The target is a DUF3293 domain-containing protein from Ferrovibrio.

Target sequence: MRGYRATTYAVTLPAKNHIDCEMLGLRLDENSPQADTFLKTVKAQSITCLNAWNPQSRVLNVTRNMAAHQRLRRDLAGYTALPHLGVPDRSTWRPEPGFAVLDLETEKAMALAQRHGQFGIVRYERGGIAELILTRLALK

Starting minibinder sequence: MSKYEEDKEFLKEQLAIFLILKKIKGMTLEDYKNSPESKEQVELLKHIKNPEKILNELIEEGNEEQKKVYKVLLEKYKKS

Modelled complex:
């Protein structure tokens, strides 16, 4: 829980003609006018951040993590999935890549997170706040 | 997608995110050359098949800032 609150959930925005913003950052329990503007522009209602890196918080070698990441990408076929990275306030420069997915249903997001051994997802609905939703792995 | 295409897309994603973070942190190109991040990226490349070919493609496709950073990474990989 504490680590999730000490993190910025960075999302790489798709290129636009002459846009002035390359990334948005979400913080738990905060609204994000930038995210609201982006979602309104692309006619989407939500962003869900999830990843497959280091399942169950076990440090895996890079090859296994890359394979898990690519499996998650394939599981997200049909959705708009943007590159995502959790950036801890303590700059450790340990990338845990993932996806920020537009309009992914919460039940499917939780199932994917569970399948990939993740303790939680971060979800932002337009007009709301960024919320952490814990999987059963985290609540055990 | 082929394995090559998946590896290229992954590397492209990771390097693009890193460039944004580098800008936010105010890291100069010289800071990058000796950074833990560049060392980790060299290690990542060792797990990718044909990383030089992929990097050369990303350099060719990249903007001016991407070209500068990716060339440094390529040279570090060659020396590793």
């Amino acid at each position: 829980m504490r680590g999730y609150r000490a993190t910025t959930y960075a999302v790489t925005l798709p290129a636009k003609n002459h846009i002035d913003c390359e990334m948005l950052g979400l913080r738990l329990d905060e609204n994000s006018p930038q995210a609201d503007t982006f979602l309104k522009t692309v006619k989407a209602q939500s962003i869900t951040c999830l990843n497959a890196w280091n399942p169950q918080s076990r440090v895996l070698n890079v090859t296994r993590n890359m394979a898990a990441h690519q499996r998650l990408r394939r599981d997200l076929a049909g959705y708009t999935a943007l590159p995502h990275l959790g950036v801890p306030d303590r700059s450790t420069w340990r990338p845990e890549p993932g996806f920020a997915v537009l309009d992914l249903e919460t039940e499917k997001a939780m199932a994917l997170a569970q399948r990939h051994g993740q303790f939680g997802i971060v979800r932002y609905e337009r007009g709301g706040i960024a919320e952490l939703i814990l999987t059963r792995l985290a609540l055990k | 997608m082929s394995k090559y295409e998946e590896d290229k897309e992954f590397l492209k994603e990771q390097l693009a995110i890193f460039l944004i973070l580098k800008k936010i942190k105010g890291m100069t190109l010289e800071d990058y050359k000796n950074s833990p991040e560049s060392k980790e990226q060299v290690e990542l490349l060792k797990h990718i098949k044909n990383p030089e070919k992929i990097l050369n493609e990303l350099i060719e496709e990249g903007n001016e800032e991407q070209k500068k950073v990716y060339k440094v990474l390529l040279e570090k990989y060659k020396k590793s």

All structures and outcomes described here are computed predictions, and none has been verified by measurement.

The first mutant, E9->I/E37->D, is a far poorer predicted binder than the starting design, which remains the current lead. Binder E37 lies against target W93 and hydrogen-bonds to it, whereas binder E9 only grazes target R73. The shorter aspartate may fail to reach its partner, but the mutant cannot be placed reliably on the target.

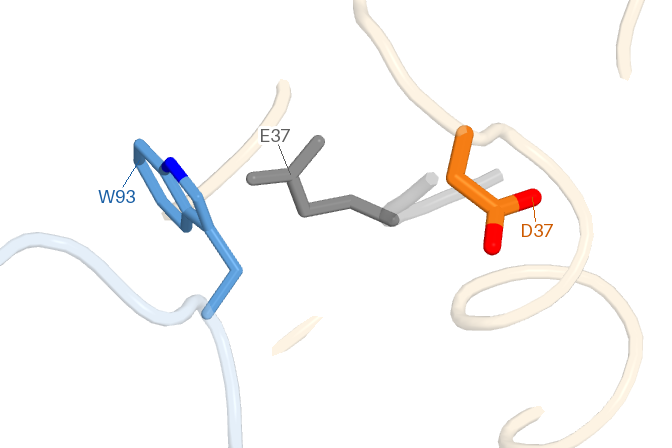
E37->D beside target W93, overlaid on the earlier pose, with the old side chain gray, the new one orange and target residues blue. The close-ups each come from a single predicted structure, whose polar contacts are dashed; the text counts only contacts that most of the models share.

With L19->Q/H47->N, predicted affinity falls steeply. Binder H47 touches target V62 and hydrogen-bonds to T63, while binder L19 has no lasting partner. No dependable binding mode emerges, so the cause could be loss of the histidine contacts, a more polar first helix, or both.

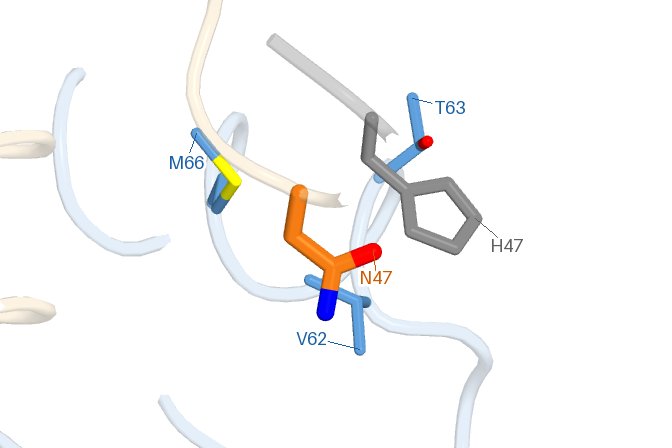
H47->N overlaid on the earlier pose, near target V62, T63 and M66.

K23->N/K25->Y is predicted to be neutral and is not kept. Binder position 23 stays out of steady contact. Binder K25 merely brushes target S91 and W93, but the tyrosine rests on target A10, M23 and L85 and hydrogen-bonds to T12. These contacts belong to a different pose, so they are not simply added to the old interface.

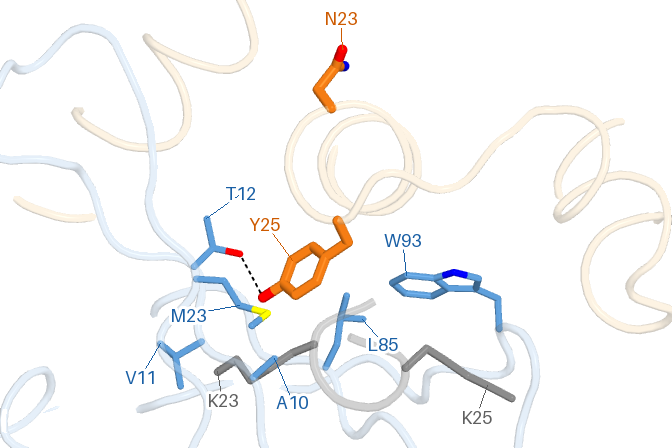
K25->Y and K23->N with target A10, T12, M23, L85 and W93, the old binder overlaid on the new pose.

K23->R/E37->D underperforms severely in silico. Binder K23 has no steady contact to lose, and the mutant finds no well-defined position on the target. The recurrence of E37->D casts suspicion on shortening the side chain that meets target W93, although neither mutant tests that replacement alone.

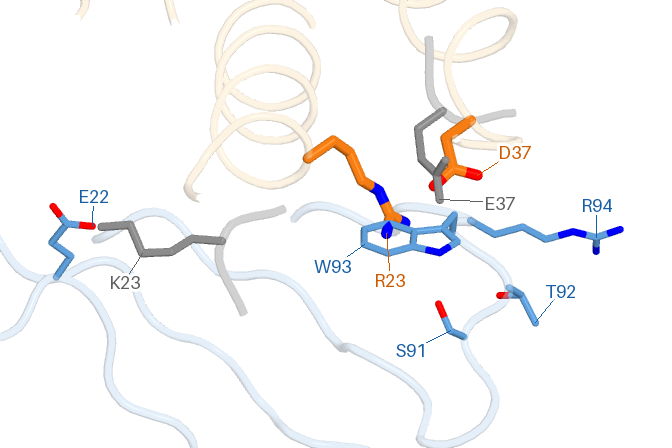
K23->R and E37->D overlaid on the earlier pose, with target E22, W93 and R94.

Predicted affinity rises sharply with E9->D/I17->F, which becomes the current lead. Either acid at binder position 9 only skims target R73. In the first helix, binder I17 lies on the target strand residues P83 and L85, whereas phenylalanine spans L85 and P97. The pose shifts, bringing binder E6, F10 and A16 against target R74, Q70 and T12, respectively, while a few other contacts lapse. An aromatic ring plausibly suits this nonpolar patch, but credit cannot be divided between the replacements.

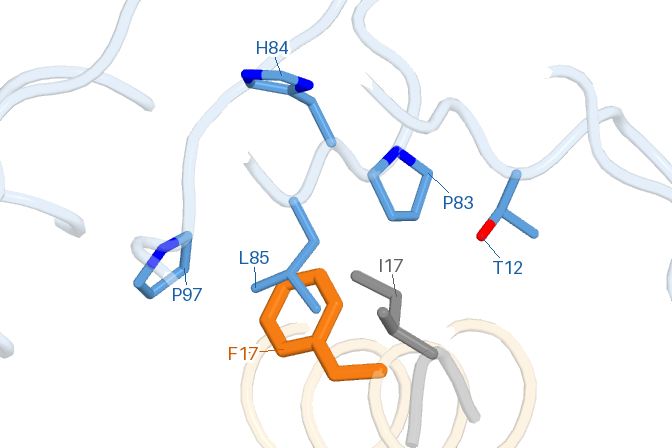
I17->F among target T12, P83, L85 and P97.

F10->S/E13->W/P36->Q/Q66->Y is predicted to be strongly deleterious relative to the new lead. Binder F10 covers M66, H69 and Q70 on a target helix; serine keeps M66 and hydrogen-bonds to Q70 but leaves H69. Binder W13 touches a broad patch, including target P83 and F99, yet forfeits the glutamate's hydrogen bond to target H69 and salt bridge to R73. The other replacements alter little locally, suggesting that added bulk does not make up for these losses.

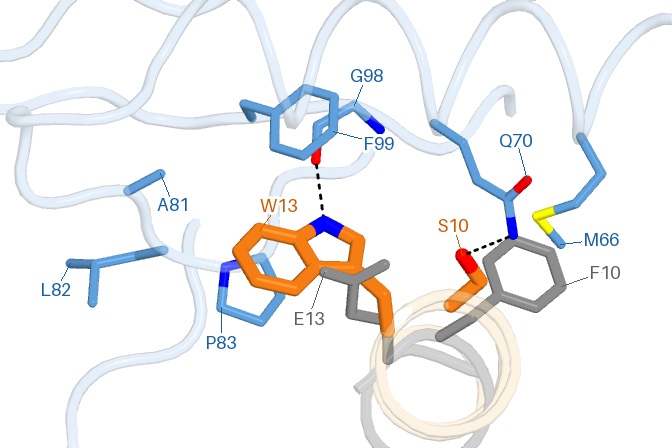
E13->W and F10->S with target M66, Q70, P83 and F99.

K25->Y/L44->Y leaves predicted affinity essentially unchanged, and the current lead stands. Binder K25 now lies along target V87 and hydrogen-bonds to the backbone of P88 and D89; tyrosine preserves all but the D89 bond. Binder Y44 adds target W53 to the leucine's contacts with V62 and M66. Both sites appear to have room for a ring.

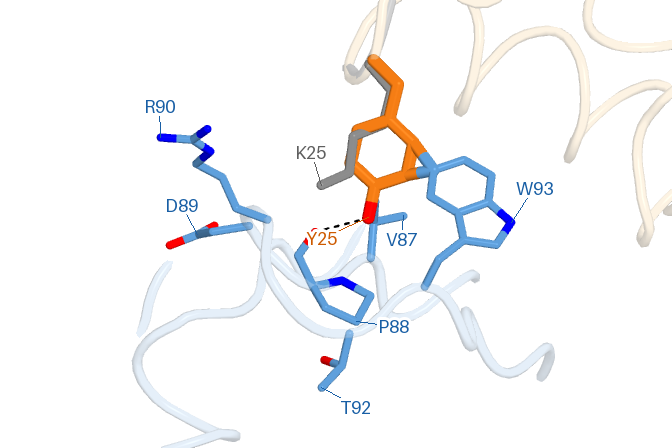
K25->Y beside target V87, P88 and D89.

E13->D/I20->F is a much poorer predicted binder. Binder D13 retains the salt bridge to target R73 but loses the hydrogen bond to H69, presumably for lack of reach. Binder I20 fits among target A10, M23 and L85, of which phenylalanine keeps only M23, and the pose shifts. Conserving charge and hydrophobicity seems insufficient when length and shape change.

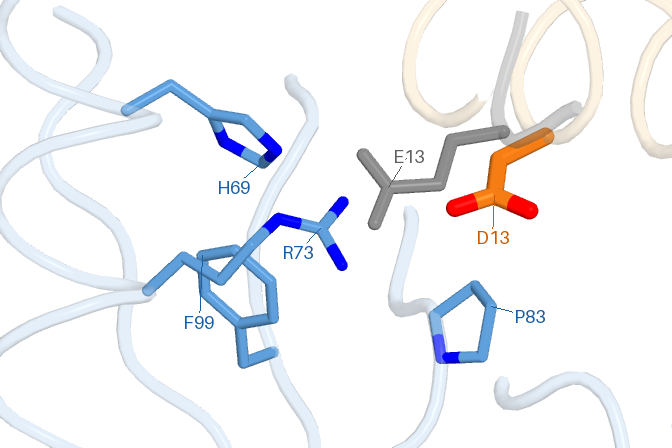
E13->D with target H69, R73, P83 and F99.

For F10->W/E13->Q, predicted affinity falls. Binder W10 still meets target M66 and H69, though no longer Q70. Binder Q13 keeps the hydrogen bond to target H69 but gives up the R73 salt bridge and the P83 contact. Binder D9 pairs with target R73 instead, apparently without fully compensating.

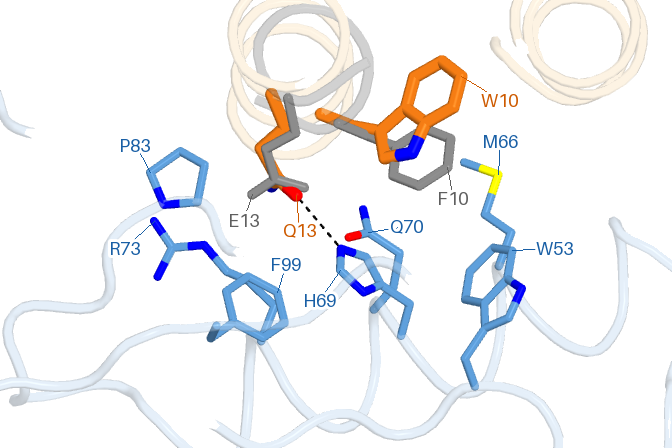
F10->W and E13->Q facing target M66, H69, Q70, R73 and P83.

The mutant K25->S/Y70->F underperforms by a wide margin in silico. The binder adopts another pose, in which its S25 touches target E22 in place of the lysine's partners V87, P88 and D89. Binder position 70 makes no steady contact in either form, so the lost hold on the target loop is the likelier cause.

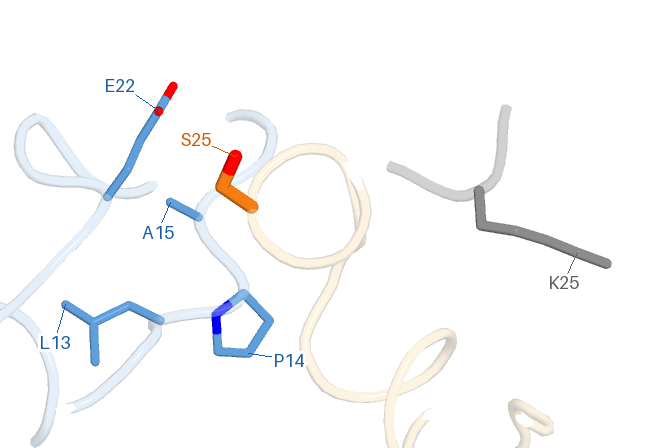
K25->S with target L13, P14, A15 and E22, the old binder overlaid on the new pose.

F17->V/L19->F performs about as well as the current lead in silico and is not carried forward. Binder V17 keeps target L85 but loses P97, and either residue at binder position 19 touches target C21. Unless the replacements offset each other, an aromatic ring at binder position 17 is dispensable, which cautions against attributing the earlier gain to the ring alone.

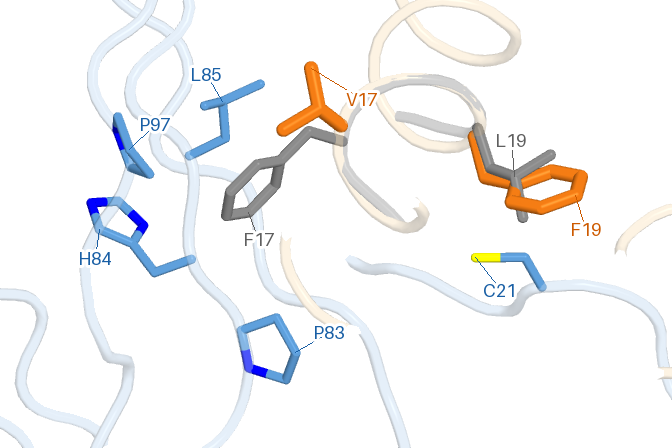
F17->V and L19->F with target C21, L85 and P97.

A large fall in predicted affinity follows E6->L/L21->K/K23->R/E37->D. In the current lead, binder E6 and E37 form salt bridges with target R74 and R94, binder L21 sits on target L85 and V87, and binder K23 touches target M23. Removing an acid and putting a charge on a nonpolar patch could both be costly, but the modelled complex is too uncertain to tell.

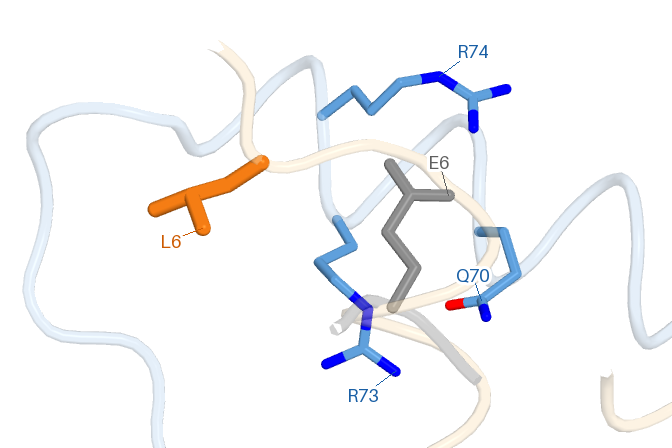
E6->L overlaid on the earlier pose, near target Q70, R73 and R74.

E13->D/F17->Y/P36->G/Y77->L is predicted to be deleterious. Binder Y17 preserves the contacts with target L85 and P97, but binder D13 again misses target H69. Binder G36 scarcely reaches target R94, on which the proline rested, and binder E37 loses its salt bridge to that arginine. Binder position 77 has no steady partner, so the weakened polar contacts offer the readiest explanation.

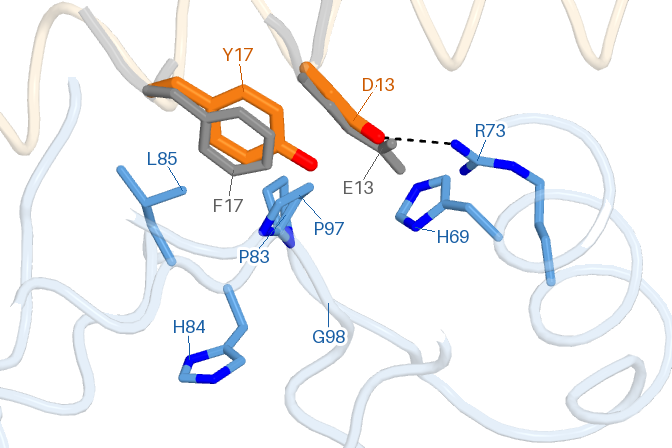
F17->Y and E13->D with target H69, R73, L85 and P97.

D9->E/K25->R/P36->E/V69->F outperforms the current lead in silico and takes its place. Binder R25 retains target V87, adds S91, and hydrogen-bonds to the backbone of P88, R90 and W93. A guanidinium group can donate hydrogen bonds in several directions, which suits a loop with exposed carbonyls. Binder E9 and E36 make only glancing contacts and F69 no steady one, so the arginine is the probable contributor, though it is not tested alone.

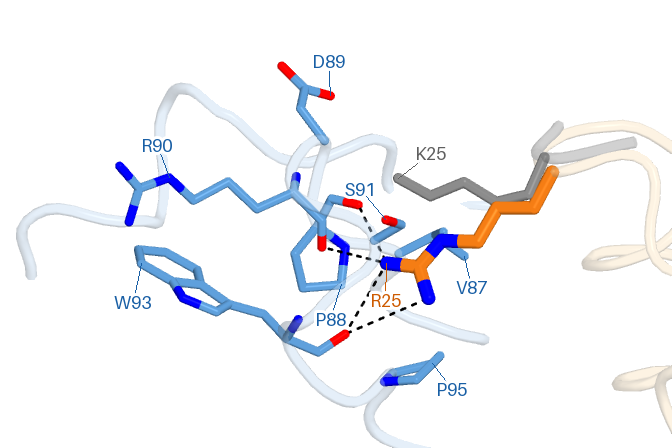
K25->R beside target V87, P88, R90, S91 and W93.

Against this lead, D7->Y/E13->H/F17->W/L44->D is a far poorer predicted binder. Binder H13 leaves target H69 and R73 for P97, and binder D44 trades the leucine's nonpolar contacts with target V62 and M66 for a salt bridge to R94. In the shifted pose, binder Y7 and W17 find partners in target T63 and P95, among others, but binder E6 separates from target R74. The new contacts seem unable to replace the original grip on the target helix.

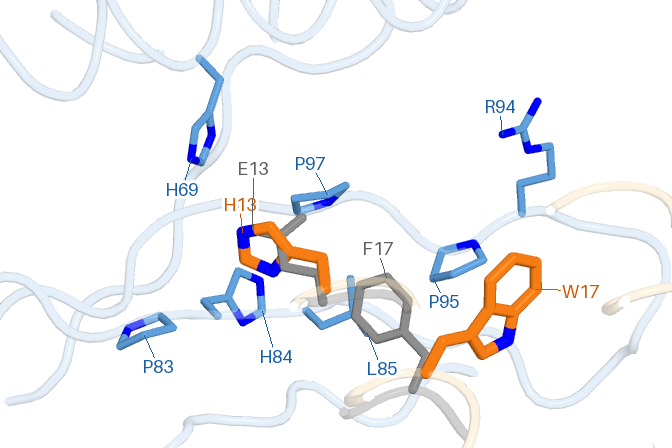
F17->W and E13->H with target H69, L85, R94, P95 and P97, the old binder overlaid on the new pose.

The combination E9->K/F17->W/R25->D/E40->D is predicted to be neutral and is not adopted. Binder D25 loses the arginine's hydrogen bonds, while binder D40 keeps target V62 and R94. Meanwhile, binder K9 settles against target R73, and binder W17 adds contact with target H69 and a hydrogen bond to the H84 backbone. Gains here may balance the loss at the loop, so a neutral mutant need not consist of neutral replacements.

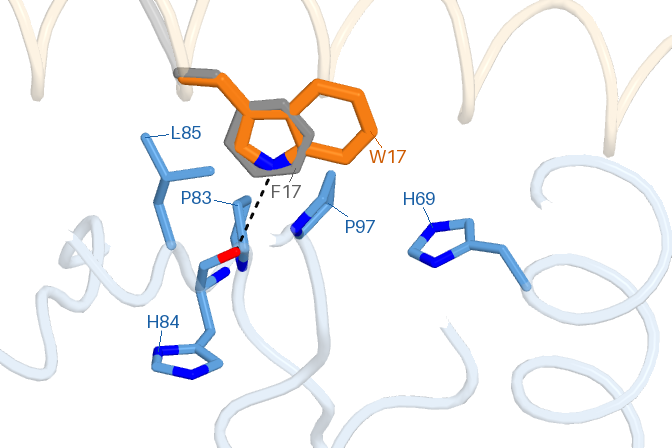
F17->W among target H69, H84, L85 and P97.

Predicted affinity falls sharply with E13->A/R25->G. Neither small residue holds a steady contact, so the bonds to target H69, R73 and the loop backbone vanish together. Binder E6 also loses its backbone hydrogen bond with target Q70. The design has probably lost anchors at two separate points along its first helix.

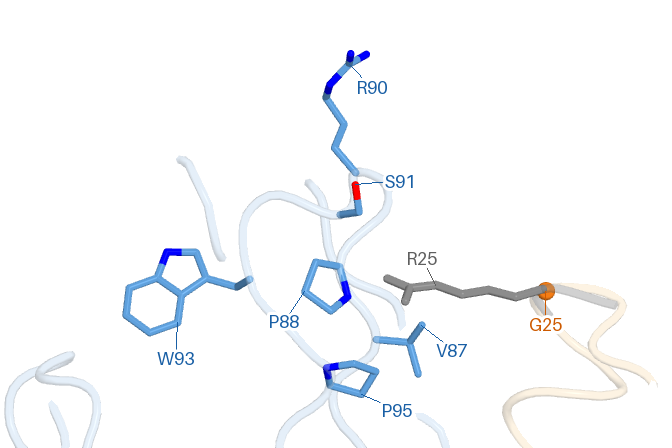
R25->G beside target V87, P88, R90, S91 and W93.

I20->F/R25->T greatly underperforms the current lead in silico. Binder T25 no longer engages the target loop, and binder F20 keeps target A10 and M23 but exchanges L85 for V87. As the pose shifts, binder F17 loses target P97 and binder L21 loses target L85 and P95. Both mutants bearing F20 move, hinting that the ring fits poorly here.

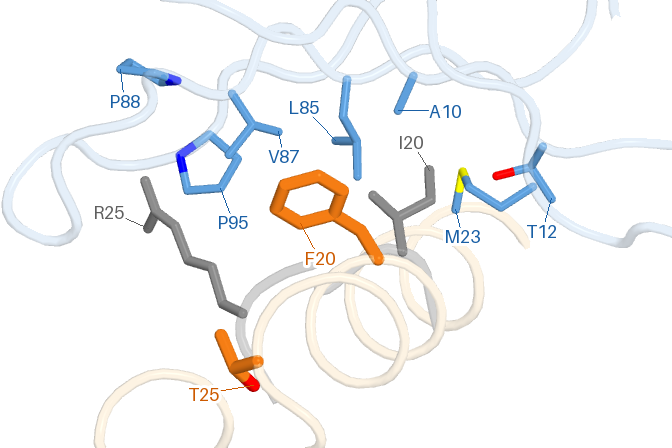
I20->F and R25->T with target A10, M23, L85, V87 and P88.

M1->E/K23->N/I24->V/R25->A is predicted to be highly deleterious. Binder N23 still touches target M23, binder V24 keeps target T8, M23 and V87, and binder position 1 loses only a marginal contact. The conspicuous change is that binder A25 releases the target loop, this time without evident compensation. Binder I20 also parts from target M23.

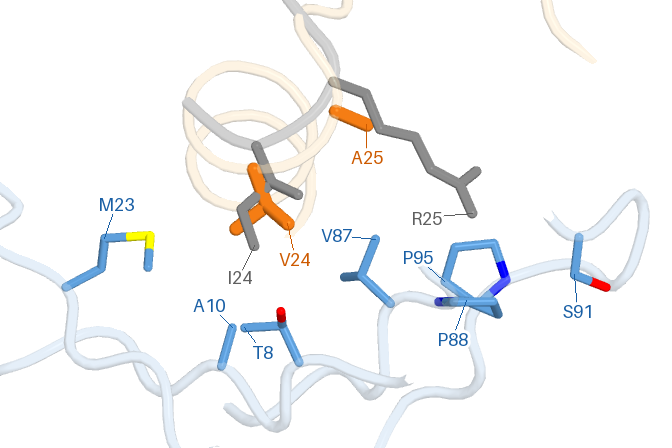
I24->V and R25->A with target T8, M23, V87, P88 and S91.

The best design overall is therefore the lead produced by D9->E/K25->R/P36->E/V69->F. With position 9 restored to glutamate, it differs from the start by I17->F/K25->R/P36->E/V69->F. It is a far better predicted binder than the starting design, and its interface is modelled with confidence.

Final sequence: MSKYEEDKEFLKEQLAFFLILKKIRGMTLEDYKNSEESKEQVELLKHIKNPEKILNELIEEGNEEQKKFYKVLLEKYKKS

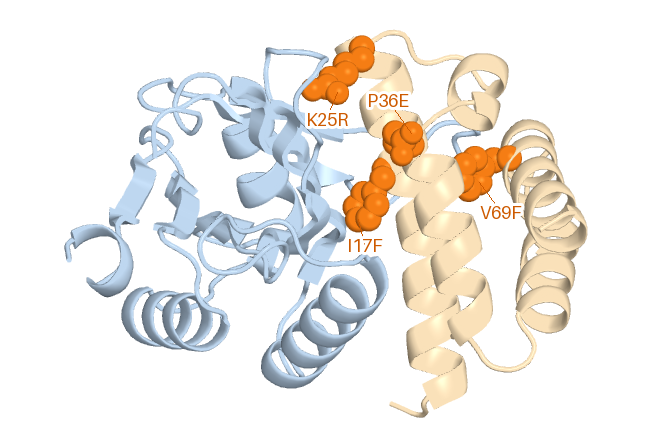
The final complex, with the target pale blue, the binder pale orange and the side chains that differ from the start as orange spheres.

The predictions favor a binder whose first helix lays a nonpolar face across the target strands, with polar anchors on either side. Binder A16, F17, I20, L21 and I24 form that face, centred on target M23, L85 and V87. Binder position 17 appears to accept several hydrophobic shapes, whereas position 20 seems to prefer isoleucine to phenylalanine. On one side, binder F10 covers target M66 and H69, binder E6 pairs with target R74, and binder E13 has both the length and the charge to engage target H69 and R73. On the other, binder position 25 favors a long hydrogen-bond donor, especially arginine, for the target loop backbone. From the third helix, binder E37 and E40 pair with target R94, a nonpolar binder residue at 44 covers target V62 and M66, and binder H47 hydrogen-bonds to target T63.

The predictions disfavor replacing binder E13, shortening E37, or placing a charge at 21 or 44. Short side chains at binder position 25 also accompany large predicted losses, except in one mutant with new contacts elsewhere. Because every mutant combines replacements, these preferences for individual positions remain inferences.